The target is Csx14, a CRISPR-associated protein from archaea, and the binder is a 125-residue nanobody. The site is a largely helical surface, bordered by strand and loop segments, where hydrophobic side chains lie among charged ones.

Target sequence: MTYLIACLSTGKGTWGHVSRLIKSEDWEKVFLITNEFGKERFSPDKDTRLVLVPNKLHINKMVELIKEQLKNQIDDTQVAVNFVSGTGKEHMALVSALLKMGLALRFVYMDDDKWIEL

Starting nanobody: DVQLVESGGGLVQPGGSLRLSCAASGFTSSLEAIGWFRQAPGKEREFIGAIMIGLGVAYYAISERGRFTISRDNSKNTLYLQMNSLRPEDTAVYYCAAPRDLSDFLEPPSVYDYWGQGTLVTVSS

Computed backbone of the complex, before any changes:
Amino acid sequence: MTYLIACLSTGKGTWGHVSRLIKSEDWEKVFLITNEFGKERFSPDKDTRLVLVPNKLHINKMVELIKEQLKNQIDDTQVAVNFVSGTGKEHMALVSALLKMGLALRFVYMDDDKWIEL
Amino acid sequence: DVQLVESGGGLVQPGGSLRLSCAASGFTSSLEAIGWFRQAPGKEREFIGAIMIGLGVAYYAISERGRFTISRDNSKNTLYLQMNSLRPEDTAVYYCAAPRDLSDFLEPPSVYDYWGQGTLVTVSS
């Protein structure tokens, strides 16, 4: 099964998209990238992993925090990603971190009731 | 159609704890979130928090962070609100509610389509 990494922070209506994407497949593990807002408001259950990346930080520090929190968590050469939620800065940091970890990126998107790969 | 039924309300002393239940029935497989609200006499309905079912994440109003916990049982048909360190100001009718669609704005009551009848919690000596 494939690992999924998605942002969960900002954007009107984006949480529903991410929620349906997570429900649409039996992902190996799901990591949700979030920021200070999510740190204060979100409480994950045992099956969901939050990756906390403050968006006030310099982007190089955000990249390092993502790499540190994902270290040894992905036993694969590729990962599925979804960027409908989150800021451009968060997306830049995440893409950079994953590529520096040597991972190929598969972009997935929720199309109605099923996901597609772009 | 979705039906929501709260239970577990009652009289409790200040500093006490109480666990409320929200039983969901009907087309519950389509639900993406269930939230808790309360309404004290003469006040507007106040958001407490919600569980975002597909995401596996509980989302809380910042003011309620720490004393109240939202969880669900293994069957996933019943949600709980655990309330600790209760104060007289927590006296209210407590409602569970569900939106038809998950949005990023879970705090306004207007985004919720299905409502329970409410259960009364009284915190008094």

Numbering runs sequentially along each chain and follows no antibody scheme. All structures and binding outcomes here come from computational prediction, and none is measured.

In the starting design, our first reference, CDR2 residues M52, L55, V57 and Y59 cover a patch that includes target L8, W15, V18, F37 and F42. Binder G56, A58 and Y60 make main-chain hydrogen bonds with target D45, S43 and R41, respectively. CDR3 meets the target from K12 to G16, while binder E32 and E107 form salt bridges with target R20 and R41.

With L55G/Y59I/D104E in the nanobody, predicted affinity falls steeply. In the reference, L55 rests against target L8, V18 and S19, Y59 lies on target F37, R41 and F42, and D104 in CDR3 hydrogen-bonds to the target backbone from G13 to W15. The variant cannot be placed reliably, so there are no new contacts to read, and no one change can take the blame.

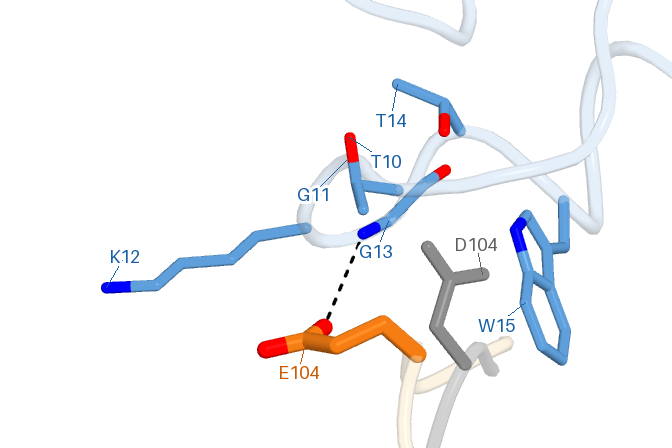
The D104E change beside target K12, G13, T14 and W15, with the old side chain in gray, the new one in orange and target residues in blue. Throughout, dashed lines are the polar contacts of just the one model drawn; the text counts only contacts that most of the models share.

V57L, in CDR2, raises predicted affinity and becomes the reference. Valine reaches only target F42, whereas leucine keeps that contact and extends to L32, P44, T48 and L50. The extra carbon probably lets it fill a mostly hydrophobic recess that valine leaves partly empty.

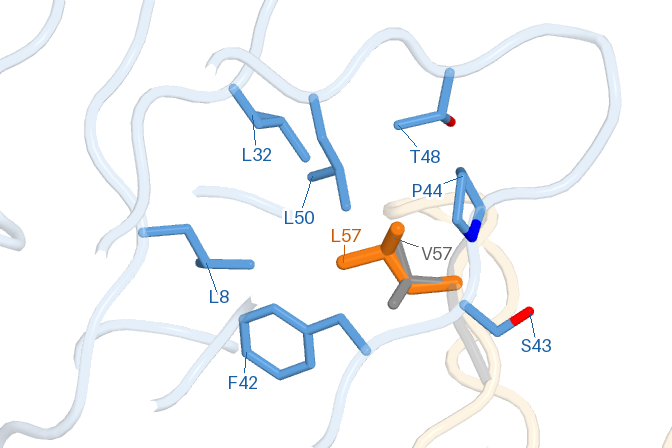
V57L among target L32, F42, P44, T48 and L50.

E107L, in CDR3, brings a large fall in predicted affinity. The salt bridge to target R41 disappears, leucine finds no lasting partner, and binder Y59 also loses its hydrogen bond to R41. This suggests that the glutamate both pairs with the arginine's charge and holds it where the tyrosine can reach it.

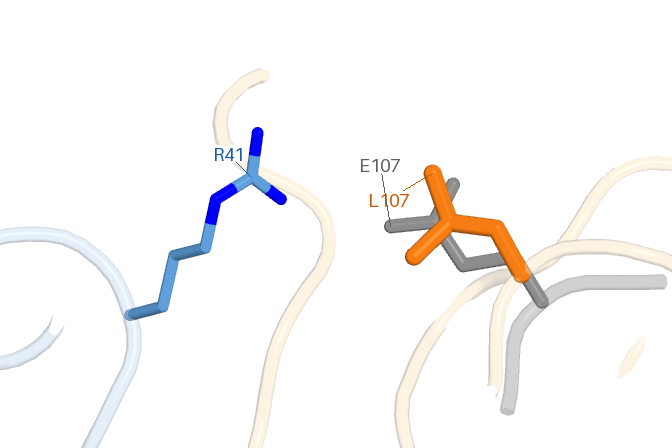
E107L with target R41.

Predicted affinity falls with G56Y, in CDR2. The tyrosine gains contact with target I22 and K46 and keeps the main-chain bond to D45, but the backbone hydrogen bond that glycine makes to target T48 is gone. A bulky residue may keep this turn from sitting as closely as glycine allows.

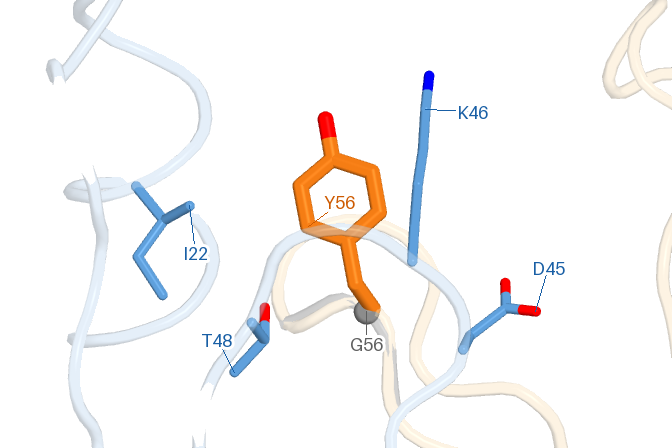
G56Y near target I22, D45, K46 and T48.

For L31V/L55G/L106Y, with a change in each CDR, predicted affinity falls. Position 31 gives up a glancing contact with target K23, and position 106 only brushes target W15 with either side chain. Glycine at 55 loses the leucine's packing against target L8, V18 and S19. The nanobody also moves: M52 leaves target F42 and picks up G16 and S19, G56 trades its bond to target D45 for one to S19, and L57 loses target L32. Removing the L55 side chain is the likeliest cause, though this variant does not isolate it.

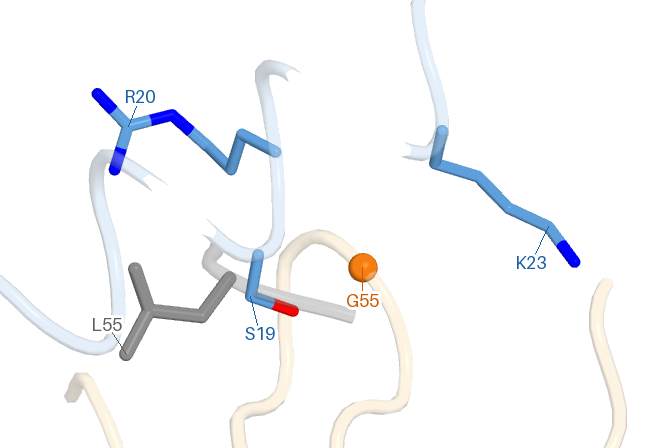
L55G near target S19, R20 and K23, with the old binder superposed on the new pose.

With D101R, in CDR3, predicted affinity rises, and the change joins V57L in the reference. The aspartate has no consistent contact, while the arginine lies against target R20. That brings like charges close together, but arginines can stack through their flat guanidinium groups, and the added packing may outweigh the repulsion.

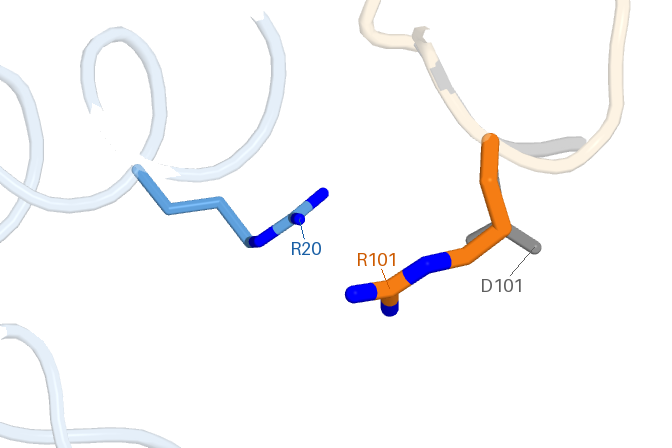
D101R with target R20.

G54A/P108E/Y112W gives a rise in predicted affinity, and all three changes pass into the reference. In CDR2, alanine at 54 grazes target S19, I22 and K23 just as glycine does. CDR3 positions 108 and 112 have no stable contact before or after. A backbone hydrogen bond appears from binder S29 to target K23 and may contribute, but the contacts do not reveal which change is responsible.

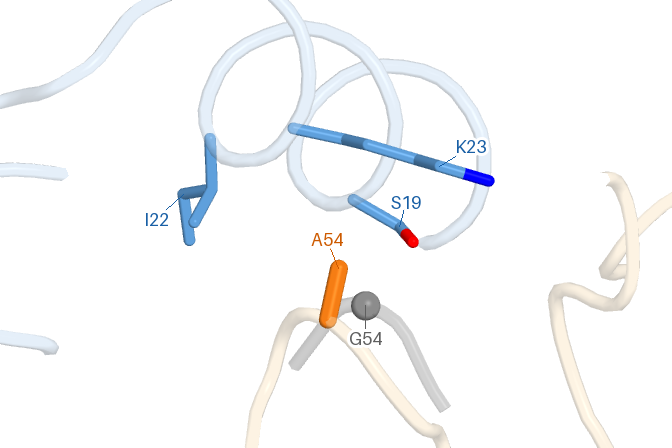
G54A near target S19, I22 and K23.

A54Y leaves predicted affinity about level, so the reference keeps alanine. The tyrosine packs against target K23, while binder S29 loses its hydrogen bond to that same lysine. One interaction plausibly offsets the other.

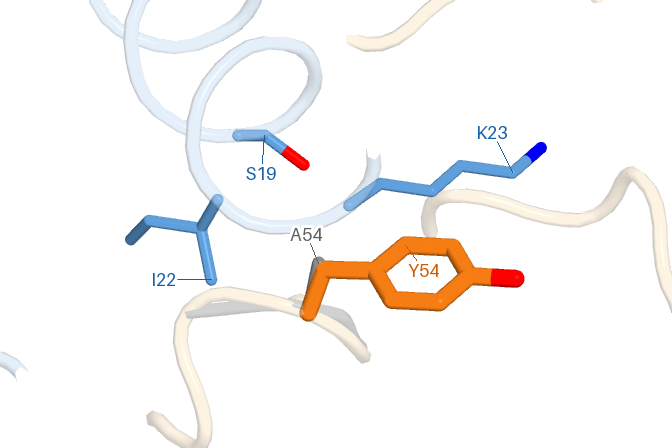
A54Y near target S19, I22 and K23.

L57Y makes predicted affinity fall sharply. Tyrosine gives up the leucine's contacts with target L32, P44, T48 and L50 and lies against W15, F37, R41 and F42 in a shifted binding pose. Binder L55 moves from target V18 and S19 toward W15 and F42, and binder M52 loses F42. The ring seems too large or too rigid for the recess that accepts leucine.

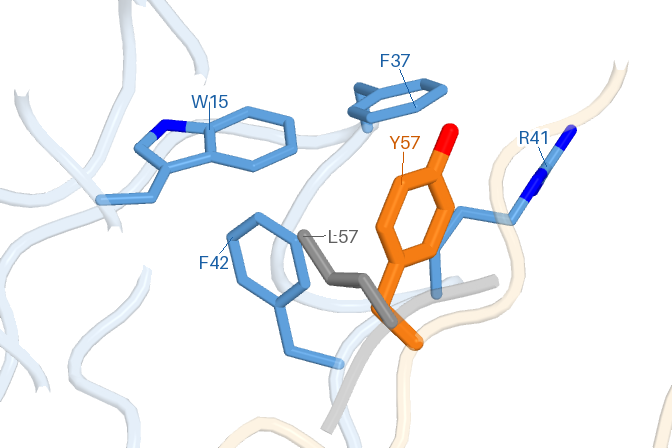
L57Y with target W15, F37, R41 and F42, the old binder superposed on the new pose.

Predicted affinity holds about steady with L55M, and leucine stays. Methionine preserves the packing on target L8, V18 and S19, reaches I22 and L32 as well, and makes a backbone hydrogen bond to target T48. These additions bring no clear benefit, perhaps because the more flexible side chain costs more to fix in place.

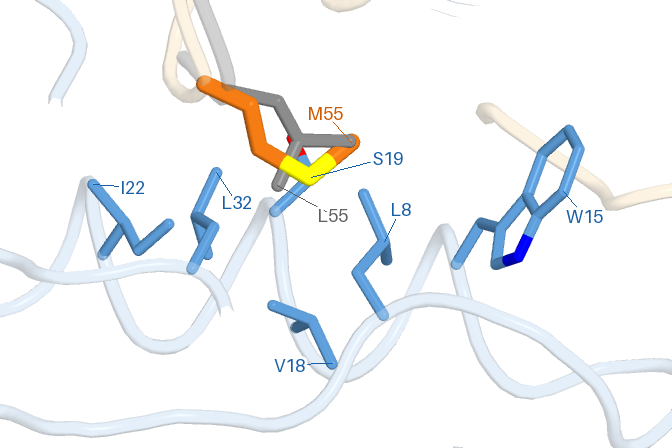
L55M among target L8, V18, S19, I22 and L32.

A58M, in CDR2, makes little difference to predicted affinity and is not kept. Either residue bonds to target S43 through the main chain, which probably explains why the side chain matters little. Elsewhere, binder Y60 gains packing on target S43 and binder R72 forms a salt bridge with target D45, to no evident advantage.

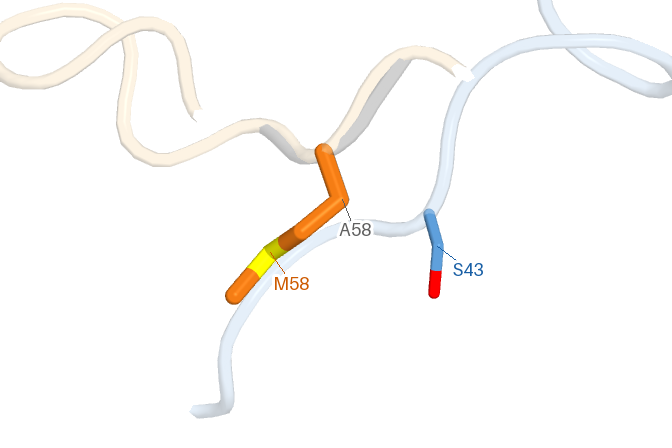
A58M with target S43.

With D104E alone, predicted affinity is essentially unchanged, and aspartate remains. Glutamate still lies against target K12 and W15 and bonds to the G13 backbone, though it loses the bonds to the T14 and W15 backbone. Either acid appears adequate here. The steep fall with L55G/Y59I/D104E therefore more likely stems from its CDR2 changes, although the background differs.

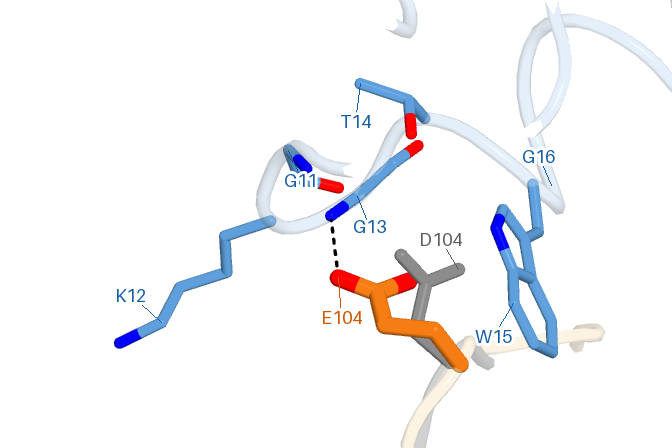
D104E beside the target stretch from G11 to G16.

P109V, in CDR3, has no appreciable effect on predicted affinity and is not carried forward. Neither proline nor valine makes a persistent contact with the target, which fits a position outside the interface.

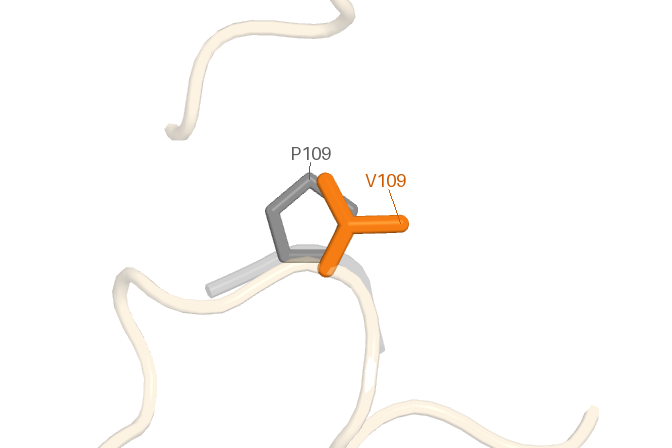
P109V, with no target residue close enough to be drawn.

With L57E, predicted affinity falls a long way. The complex has no dependable predicted arrangement, so the glutamate's contacts are unknown. In leucine's place it would bury a charge among target L32, F42, P44 and L50, and the cost of stripping water from it is a likely explanation.

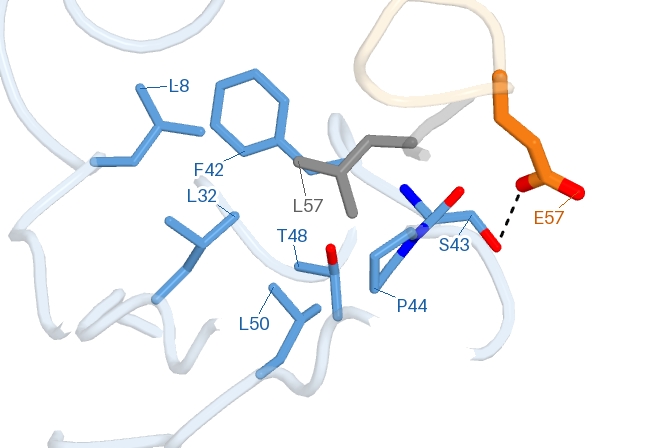
L57E with target L32, F42, P44, T48 and L50.

Predicted affinity stays much the same with S30Q, in CDR1, and the reference retains serine. Both side chains only skim target K23, so the longer glutamine apparently finds nothing more to hold.

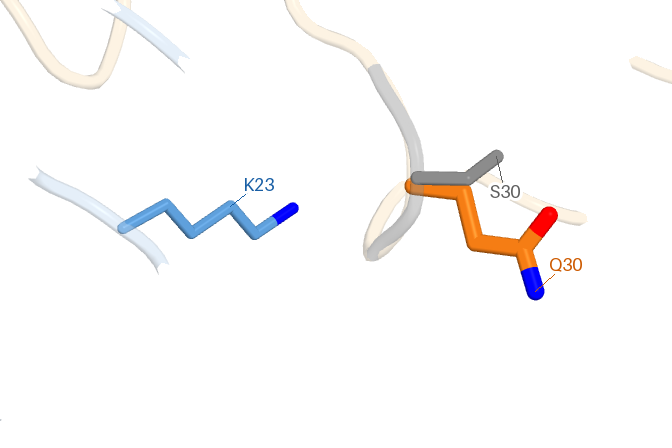
S30Q with target K23.

The best design overall is G54A/V57L/D101R/P108E/Y112W. Its predicted affinity is far above that of the starting nanobody, and its interface is modelled with confidence.

Final sequence: DVQLVESGGGLVQPGGSLRLSCAASGFTSSLEAIGWFRQAPGKEREFIGAIMIALGLAYYAISERGRFTISRDNSKNTLYLQMNSLRPEDTAVYYCAAPRRLSDFLEEPSVWDYWGQGTLVTVSS

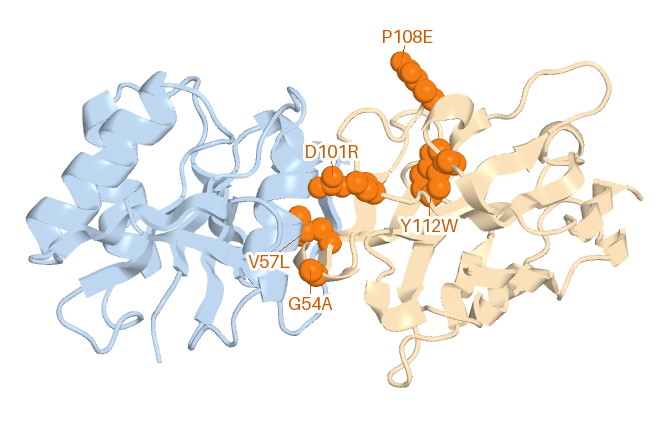
The whole final complex, with the target in pale blue, the binder in pale orange and the side chains that differ from the start as orange spheres.

Against this target, the predictions favor a hydrophobic CDR2 held in register by main-chain hydrogen bonds from binder positions 56, 58 and 60. Position 57 is the clearest case: leucine fits against target L32, F42, P44 and L50, valine does less well, and tyrosine or glutamate does far worse. Position 55 accepts leucine or methionine, while both variants containing glycine there lose predicted affinity. Glycine is preferred to tyrosine at 56. Binder M52 and Y59 cover target W15 and F42, though neither is tested alone.

Around that core, the predictions favor glutamate at binder 107 to pair with target R41 and arginine at 101 to lie against target R20, and they accept either acid at 104 beside the target G13 backbone. Binder A54, E108 and W112 are supported only as a group, and the changes tried at 30, 58 and 109 are neutral. The things to avoid are a charge or a large ring like those tried at 57, removal of the side chain at 55, and loss of the salt bridge to target R41.